# Computed Substitutions in a Nanobody Against a Campylobacterales CZB Domain

The binder covers a surface of the target built mainly from helices, with short loops along one edge. Much of it is greasy, with aromatic and aliphatic side chains exposed side by side. Positively charged residues lie among them, along with a few acidic and polar ones. A binder here therefore has to satisfy both oily patches and charges.

The target is a CZB domain-containing protein from Campylobacterales, and the sequence shown may be one domain of it. The binder is a nanobody, a single antibody domain that usually recognizes its target through three loops, CDR1, CDR2 and CDR3. Every structure and every outcome below was computed by a structure prediction model; no assay measured binding. Residues are numbered sequentially along each chain as shown.

Target sequence: MSLAKLDHIIWKVNTYLSVIEGKEVFNFVDYHNCRLGKWYYEGDGKRGFSKVLSYKDLETPHSDVHNATKLIFDVLKSSPEDIKEIEKHLIAMEESSKKVFEVLDKILQEKDETLN

Starting binder sequence: DVQLVESGGGLVQPGGSLRLSCAYSGSIFPPDIVDWYRQAPGKERELVAGISRPFLVYADSTNYADSVKGRFTISRDSAKNTVYLQMNSLKPEDTAVYYCNALIFTGIQGYNYWGQGTQVTVSS

Structure prediction before any mutation:
């Protein structure tokens, strides 16, 4: 389990805990400023992986995971009884998270192939 | 209160060597990335070398500017909370103020911290 995948699992767990508690249990961080975002835009991802074919495919599903959590936090503040809206955003979060994991796997596989 | 302290700068002859140290304190978490930058008078700050701890792959990774490859080596001593820049075969064009920058996550968000800089002067 890479740290990249572990960080995303922890993010999801904290989002679910926020729903259970009816309030944010962690401070929201936009997708540029989390660890994966820093890796992607400023760190070793940009420096060492930017020519990998699937690298560019990470940005959208990654931002969608964060946006889903932000929308959940907005609902928890304004309309916490709206369980259907919360559920909608949780589904979106899980779908985007699955894409993130799939793209991270492709990036790693393609990096290994380009190194030969 | 995270603090970065650079040391090891000084005056050295062309062809000489110096080892810069970047010691960090004020956080129980190690930096994800430590970069050395340099800035010569009248020039923009430039990345010299960087070291990243494992994230997607399972090993530290290092990177170097083309101008210093083969002459400079970045390394980490985690027990001493210190990152080193070994500078060999120094040239007058290496003269600059050298800064370390550390990306440290104390939670989900990371912050970049800068040291005050250490002067390196290469001249006869």
């Amino acid at each position: 389990m890479s740290l990249a995948k572990l960080d995303h699992i922890i993010w999801k767990v904290n989002t679910y805990l926020s729903v259970i508690e009816g309030k944010e249990v962690f401070n929201f961080v936009d997708y540029h400023n989390c660890r994966l975002g820093k890796w992607y835009y400023e760190g070793d991802g940009k420096r060492g992986f930017s020519k990998v074919l699937s690298y560019k495919d990470l940005e959208t599903p990654h931002s969608d995971v964060h946006n889903a959590t932000k929308l959940i936090f907005d609902v928890l503040k304004s309309s916490p009884e709206d369980i259907k809206e919360i559920e909608k955003h949780l589904i979106a979060m899980e779908e985007s998270s699955k894409k993130v994991f799939e793209v991270l796997d492709k990036i790693l596989q393609e990096k290994d192939e380009t190194l030969n | 209160d995270v603090q970065l302290v650079e040391s090891g700068g000084g005056l050295v002859q062309p062809g000489g060597s110096l080892r810069l140290s970047c010691a960090y304190s004020g956080s129980i978490f190690p930096p994800d990335i430590v970069d050395w930058y340099r800035q010569a008078p009248g020039k923009e700050r430039e990345l010299v070398a960087g070291i990243s701890r494992p994230f997607l792959v399972y090993a530290d990774s290092t990177n170097y500017a083309d101008s210093v490859k083969g002459r400079f080596t970045i390394s980490r001593d985690s027990a001493k909370n210190t990152v080193y820049l070994q500078m060999n075969s120094l040239k007058p064009e290496d003269t600059a103020v050298y800064y370390c920058n550390a990306l440290i996550f104390t939670g989900i968000q990371g912050y970049n911290y800068w040291g005050q800089g250490t002067q390196v002067t290469v001249s006869s």

On the target, the helical part of the site includes L3, A4, D7, I10, W11, N14, R35, L36, K38, W39, D44, R47, F49, L104, I107 and L108. The loop part includes S2, F26, N27, F28, V29, N33 and C34. The model could not place the starting binder on this surface with confidence, so its contacts could not be read. It served as the first current lead.

## Trial 1: L56Y

The substitution was L56Y, in CDR2 of the binder. It exchanged an aliphatic side chain for a larger aromatic one with a hydroxyl group. What L56 touched was unknown, because the lead had no dependable pose.

Compared with the current lead, L56Y in the binder was predicted to produce looser binding, and the lead was kept. The variant's pose was also uncertain, so contacts could not explain the result.

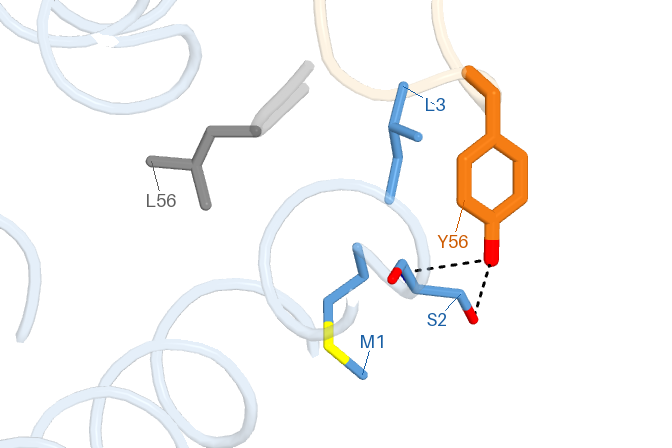
Close-up of L56Y, with the old binder laid onto the new pose: old side chain gray, new one orange, and target residues M1, S2 and L3 blue. The close-ups each come from a single predicted structure, whose polar contacts are dashed; only those that persist from model to model count as bonds in the text.

## Trial 2: L103D and I104V

Two neighboring CDR3 residues were substituted together. L103D put a negative charge in place of an aliphatic side chain, while I104V only trimmed one. Neither original residue had contacts that could be trusted.

Predicted binding of the target deteriorated after L103D and I104V, and the lead stayed as it was. No reliable pose emerged. The charge was the more drastic change, but the pair was not separated.

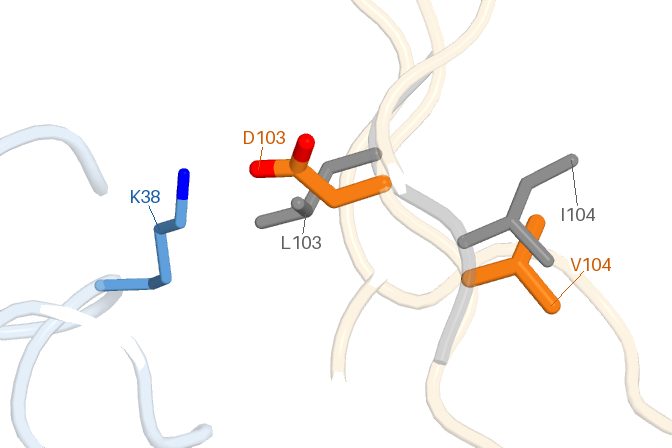
Close-up of L103D and I104V, with target residue K38 drawn.

## Trial 3: D32N

The substitution D32N, in CDR1, removed a negative charge while keeping a side chain of similar size. The contacts of D32 in the lead were again unknown.

Upon D32N, the complex with the target was predicted to form less readily, and D32 was retained. Without a confident pose, the loss could not be tied to any contact.

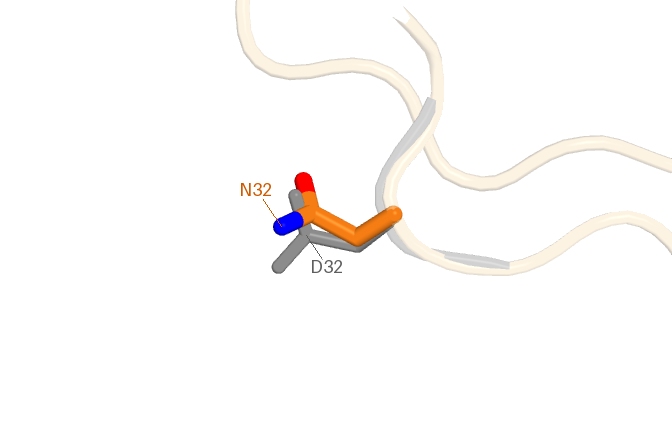
Close-up of D32N, with the old binder laid onto the new pose; no target residue is close enough to be drawn.

## Trial 4: I108V and G110P

Both substitutions fell in CDR3. I108V shortened an aliphatic side chain, and G110P replaced the most flexible residue with the most rigid. The lead still offered no readable contacts at either position.

For I108V with G110P, the predicted binding call was improved relative to the current lead, and both were carried forward. The model now placed the complex confidently. V108 rested against F26 and V29 of the target, and P110 lay against N33 and K38. Proline may have helped by restricting the loop, though the two changes were not tested apart.

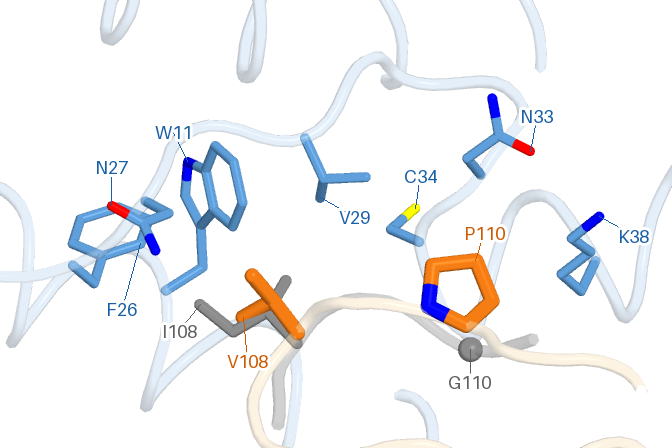
Close-up of I108V and G110P, with target residues W11, F26, N27, V29, N33, C34 and K38 drawn.

## Trial 5: Y58I and F105E

Y58I changed a CDR2 residue that touched the target's M1. F105E changed a CDR3 residue whose aromatic ring lay against C34, R35 and K38.

Compared with the current lead, the pair was predicted to produce far looser binding, and neither substitution was kept. The confident pose disappeared. Glutamate could in principle attract R35 and K38, but it lacks the broad greasy face of phenylalanine, which probably mattered more. The share due to Y58I is unknown.

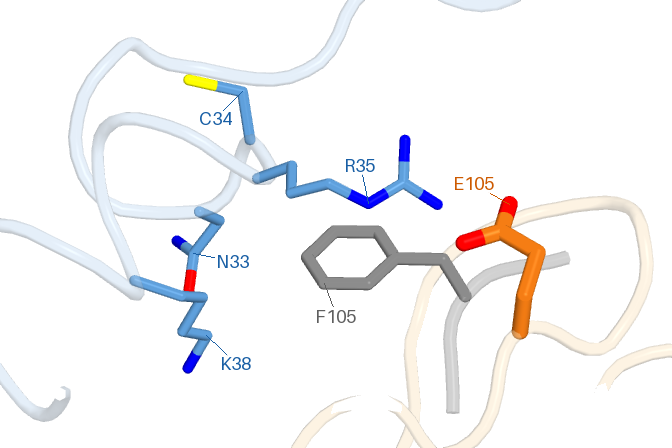
Close-up of F105E, with the variant laid onto the earlier design's pose and target residues N33, C34, R35 and K38 drawn.

## Trial 6: L56F and L103K

L56F enlarged a CDR2 side chain that sat against W39 and F49 of the target. L103K put a positive charge in CDR3 where leucine had touched K38.

Predicted binding of the target deteriorated sharply after L56F and L103K, and the lead was unchanged. No confident pose remained. Lysine at 103 would bring like charge toward K38, a plausible source of trouble, but the bulkier residue at 56 may have contributed as well.

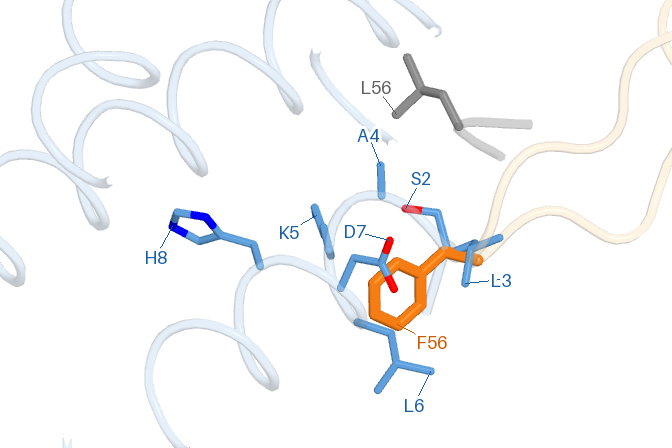
Close-up of L56F, with the variant laid onto the earlier design's pose and target residues S2, L3, A4, K5, L6, D7 and H8 drawn.

## Trial 7: F55Q and Q109V

F55Q affected a central CDR2 residue. The F55 side chain lay among L3, A4, R35, L36 and W39, and its backbone hydrogen-bonded to the backbone of L3 and A4. Q109V affected a CDR3 residue whose side chain hydrogen-bonded to the backbone of F28.

Upon F55Q and Q109V, the complex with the target was predicted to form far less readily, and both original residues stayed. The pose was no longer confident. The swaps put a polar group in a greasy setting and removed a hydrogen-bonding one elsewhere, so either could have been costly.

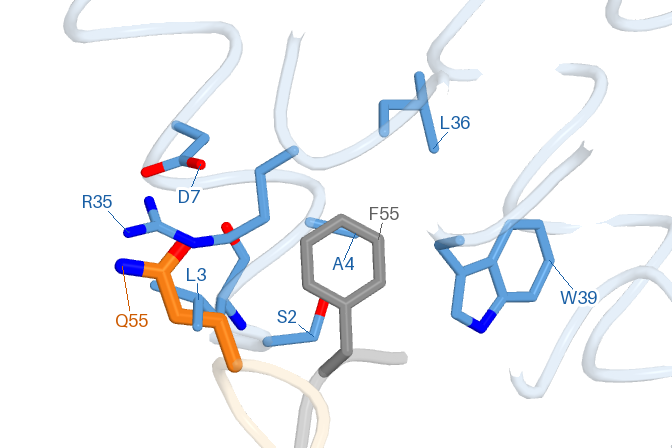
Close-up of F55Q, with the variant laid onto the earlier design's pose and target residues S2, L3, A4, D7, R35, L36 and W39 drawn.

## Trial 8: F29Y and Y58G

F29Y added a hydroxyl group to a CDR1 residue that had no lasting contact with the target. Y58G removed the whole CDR2 side chain that touched M1.

For F29Y with Y58G, the predicted binding call was essentially unchanged relative to the current lead, which was retained. Neither new residue made a lasting contact. The likely inference is that the touch on M1 contributed little, unless F29Y offset its loss.

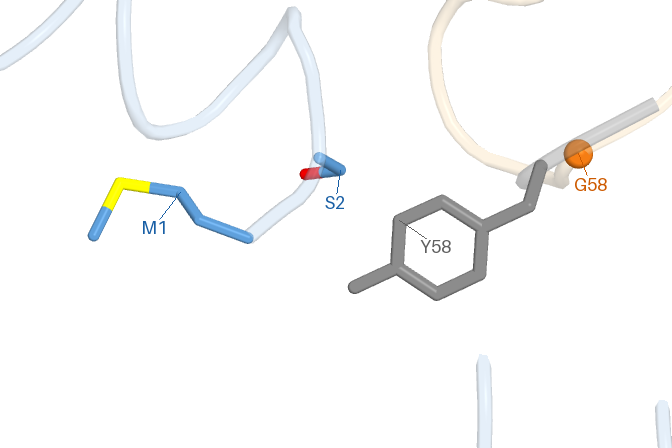
Close-up of Y58G, with target residues M1 and S2 drawn.

## Trial 9: P54D

The single substitution P54D replaced a rigid, uncharged CDR2 residue with an acidic one. P54 made only a marginal contact with L3 of the target.

Compared with the current lead, P54D in the binder was predicted to produce far looser binding, so proline was kept. The confident pose was lost. So slight a contact does not account for so large an effect; proline may instead matter by holding the loop in shape.

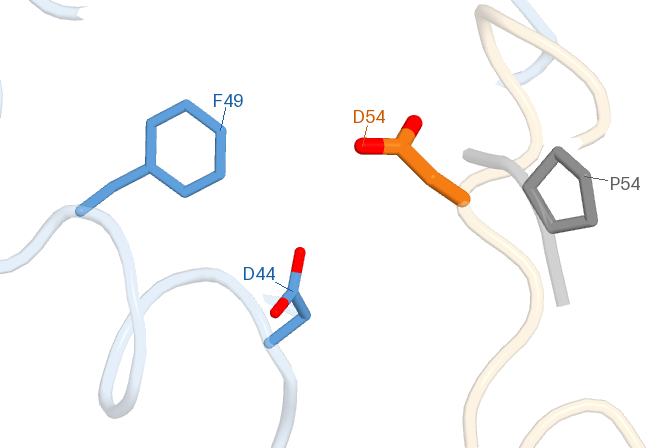
Close-up of P54D, with the variant laid onto the earlier design's pose and target residues D44 and F49 drawn.

## Trial 10: L56Q and V108T

L56Q replaced the leucine that lay against W39 and F49. V108T replaced the valine that touched F26 and V29. Both changes exchanged aliphatic side chains for polar ones.

Predicted binding of the target deteriorated markedly after L56Q and V108T, and neither was adopted. The model lost its confident placement. Polar groups probably suit these greasy surroundings poorly, though the trial cannot say which position cost more.

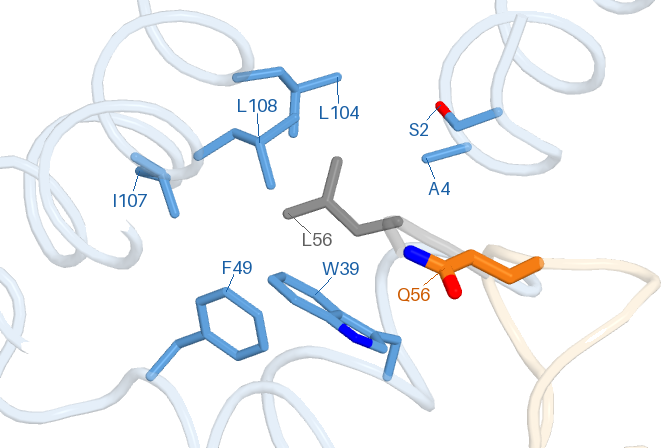
Close-up of L56Q, with the variant laid onto the earlier design's pose and target residues S2, A4, W39, F49, L104, I107 and L108 drawn.

## Trial 11: Y58D and V108F

Y58D replaced the CDR2 residue touching M1 with an acidic one. V108F enlarged the CDR3 side chain that lay against F26 and V29.

Upon Y58D and V108F, the complex with the target was predicted to form far more readily, and both substitutions entered the lead. F108 now reached I10, W11 and N14 as well as F26, while D58 made no lasting contact. D32 of the binder lost its contact with R35. The larger aromatic surface at 108 is the likelier reason for the gain, but Y58D was not tested separately.

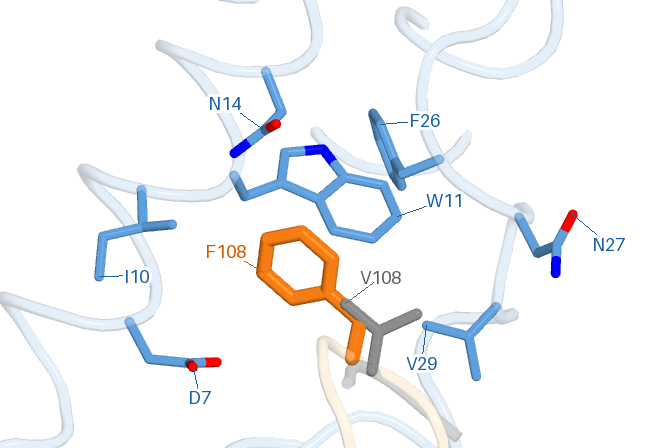
Close-up of V108F, with target residues D7, I10, W11, N14, F26, N27 and V29 drawn.

## Trial 12: F55Y and F108I

F55Y added a hydroxyl group to the CDR2 ring lying among L3, A4, R35, L36 and W39. F108I replaced the CDR3 ring that touched I10, W11, N14 and F26 with a smaller aliphatic group.

For F55Y with F108I, the predicted binding call was much weaker relative to the current lead, which stayed in place. The pose remained readable. Y55 kept its predecessor's contacts and added hydrogen bonds to D7 and to the backbone of L36. D32 touched R35, and D35 of the binder formed a salt bridge with R47. Against these gains, I108 reached only F26 and V29, and Q109 lost its hydrogen bond to F28. The smaller side chain at 108 probably gave up valuable contact, although the effect of F55Y was not isolated.

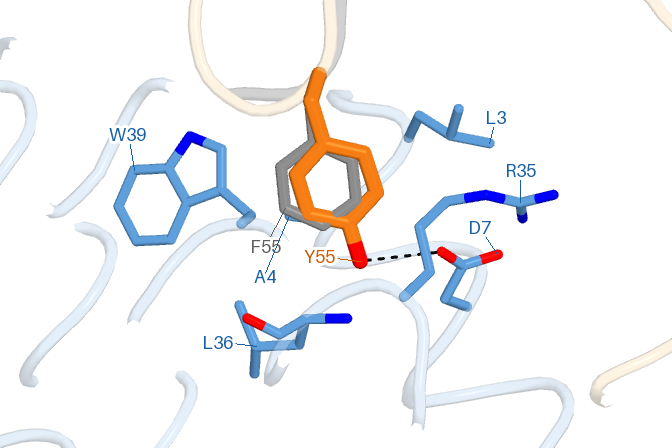
Close-up of F55Y, with target residues L3, A4, D7, R35, L36 and W39 drawn.

## Trial 13: P54M and F105M

P54M put a flexible side chain in place of the CDR2 proline that just reached L3. F105M replaced the CDR3 ring resting against C34, R35 and K38 with a nonaromatic but still greasy side chain.

Compared with the current lead, P54M and F105M were predicted to produce far looser binding, and both were dropped. No confident pose survived. Greasiness at 105 was evidently not enough to rescue the pair; losing the ring, the proline or both may be responsible.

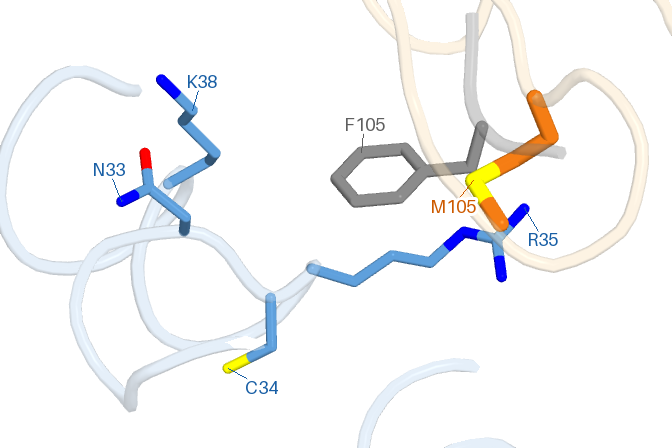
Close-up of F105M, with the variant laid onto the earlier design's pose and target residues N33, C34, R35 and K38 drawn.

## Trial 14: F55D and G107Y

F55D placed an acidic side chain where phenylalanine met L3, A4, R35, L36 and W39. G107Y added a bulky ring in CDR3, where glycine had made only slight contact with R35.

Predicted binding of the target deteriorated severely after F55D and G107Y, and the lead was retained. The pose became unreliable. A small charged group is probably a poor substitute for a ring among mostly greasy neighbors, but crowding by Y107 cannot be excluded.

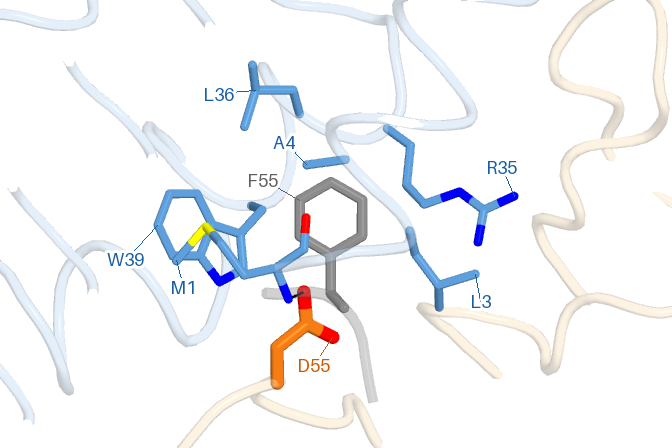
Close-up of F55D, with target residues M1, L3, A4, R35, L36 and W39 drawn.

## Trial 15: T106V

The single substitution T106V exchanged a polar CDR3 side chain for an aliphatic one of similar size. T106 had no lasting contact with the target.

Upon T106V, the complex with the target was predicted to form more readily, and V106 joined the lead. It too made no lasting contact, so the interface does not explain the gain.

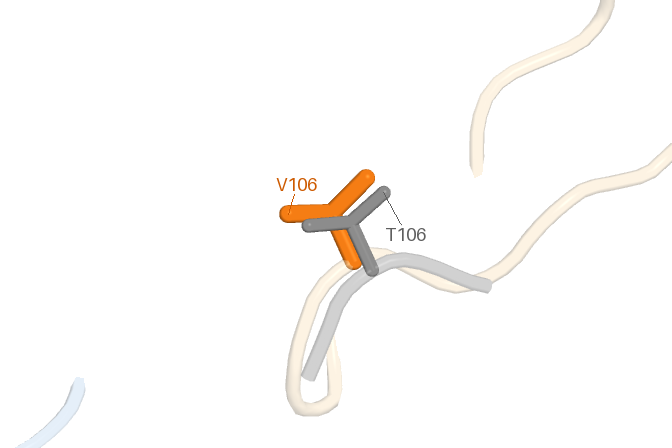
Close-up of T106V; no target residue is close enough to be drawn.

## Trial 16: I33T and R53W

I33T made a CDR1 residue without lasting target contacts more polar. R53W replaced a CDR2 arginine that sat near the target's R35, like charge facing like charge.

For I33T with R53W, the predicted binding call was improved relative to the current lead, and both were carried forward. Neither T33 nor W53 made a lasting contact. Relief of the repulsion near R35 is a reasonable explanation, though I33T may have contributed.

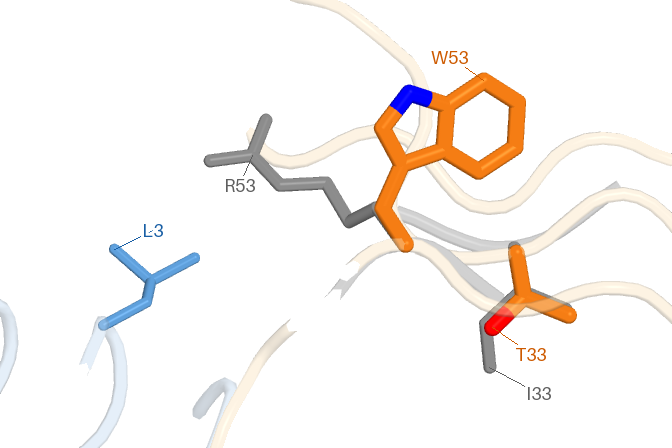
Close-up of R53W and I33T, with target residue L3 drawn.

## Trial 17: L103G and F105Y

L103G removed the CDR3 side chain that touched K38. F105Y added a hydroxyl group to the ring lying against C34, R35 and K38.

Compared with the current lead, L103G and F105Y were predicted to produce far looser binding, and neither was kept. The confident pose vanished. Glycine leaves no side chain to cover K38, a probable cost, but F105Y may also have done harm.

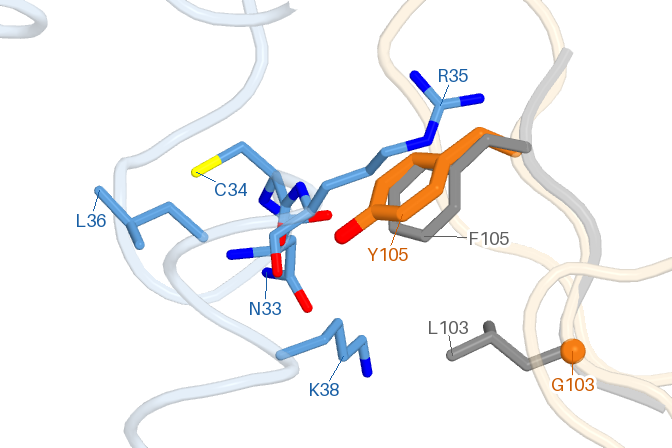
Close-up of F105Y and L103G, with the variant laid onto the earlier design's pose and target residues N33, C34, R35, L36 and K38 drawn.

## Trial 18: Q109I and P110Y

Q109I replaced the CDR3 glutamine whose side chain hydrogen-bonded to the backbone of N27 and F28. P110Y replaced the proline touching N33 and K38 with a large aromatic residue.

Predicted binding of the target deteriorated greatly after Q109I and P110Y, and the lead held. I109 made no lasting contact, and Y110 met R35 and K38 instead of N33 and K38. L103 lost its contact with K38, and F108 lost N14. Isoleucine cannot replace the glutamine's side-chain hydrogen bonds, a likely part of the loss, with P110Y an unseparated second factor.

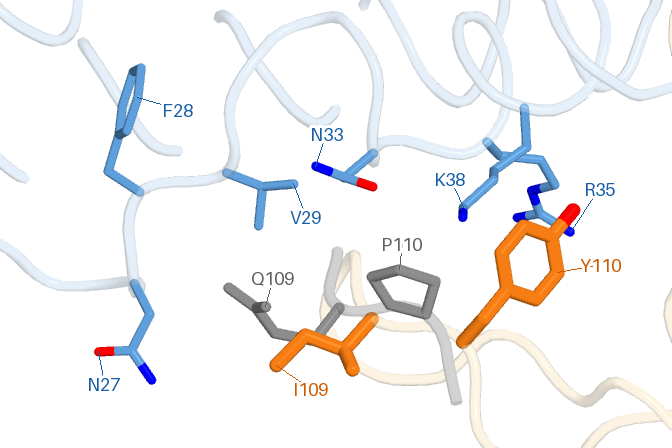
Close-up of P110Y and Q109I, with target residues N27, F28, V29, N33, R35 and K38 drawn.

## Trial 19: F105Y and F108D

F105Y again altered the ring against C34, R35 and K38. F108D put a negative charge where phenylalanine lay against I10, W11, N14 and F26.

Upon F105Y and F108D, the complex with the target was predicted to form far less readily, and the lead was not replaced. Its confident pose was lost. A charged side chain among mostly greasy residues is the likelier culprit, though F105Y was never tested alone.

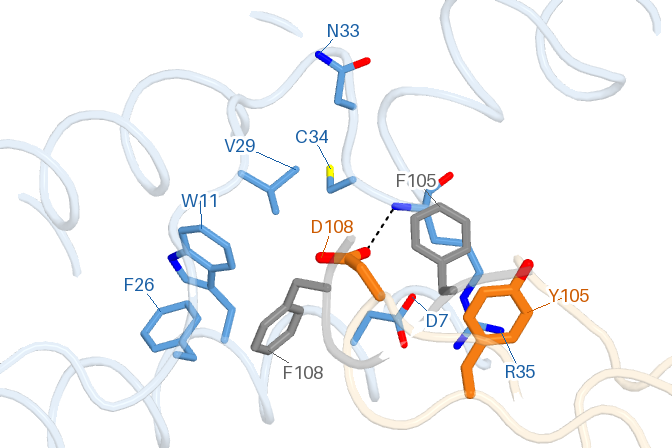
Close-up of F108D and F105Y, with target residues D7, W11, F26, V29, N33, C34 and R35 drawn.

## The Final Design

The overall best was the lead established in trial 16. It carried I33T, R53W, Y58D, T106V, I108F and G110P, was predicted to bind far better than the starting design, and had a confidently modelled interface.

Final binder sequence: DVQLVESGGGLVQPGGSLRLSCAYSGSIFPPDTVDWYRQAPGKERELVAGISWPFLVDADSTNYADSVKGRFTISRDSAKNTVYLQMNSLKPEDTAVYYCNALIFVGFQPYNYWGQGTQVTVSS

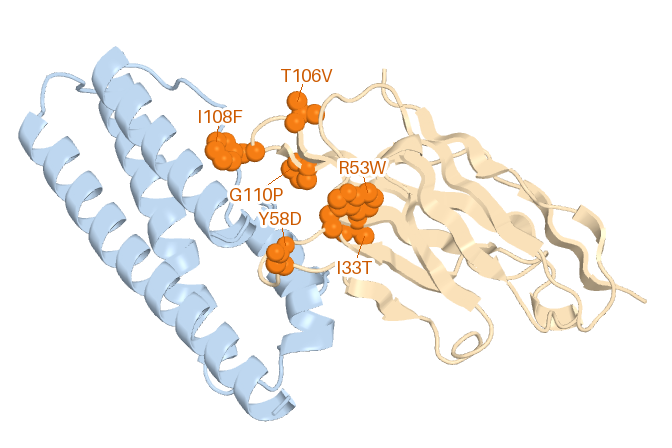
The whole final complex, with the target pale blue, the binder pale orange, and the side chains that differ from the start shown as orange spheres.

## What This Target Wants from a Binder

The predictions favored a greasy core supplied by CDR2 and CDR3. At 55, phenylalanine served L3, A4, R35, L36 and W39; glutamine, aspartate and tyrosine all appeared in losing pairs. At 56, leucine met A4, W39, F49, L104 and L108. Tyrosine there lost alone in the starting design, and phenylalanine and glutamine lost in company, so a medium-sized aliphatic side chain looks safest.

At 108, a large aromatic residue was favored for I10, W11, N14 and F26. Smaller, polar or charged replacements accompanied losses, although valine had served in an earlier lead. At 105, phenylalanine covered C34, R35 and K38, and no pair containing glutamate, methionine or tyrosine matched it.

Polar contacts mattered at the edges. Glutamine at 109 hydrogen-bonded to the backbone of N27 and F28, and both pairs that removed it lost. Acidic D32 formed a modelled salt bridge with R35, consistent with the earlier loss from D32N. S52 and S61 hydrogen-bonded to D44 but were never varied.

Proline was favored at 54, where aspartate failed alone, and appeared in the better design at 110. Leucine at 103 suited K38 better than the alternatives tried, always alongside other changes. The contact of Y58 with M1 seemed dispensable, while the benefit of V106 remained unexplained.

The predictions advise against positive charge near R35 or K38, and against polar or acidic side chains in the greasy core. Where substitutions came in pairs, these lessons remain provisional.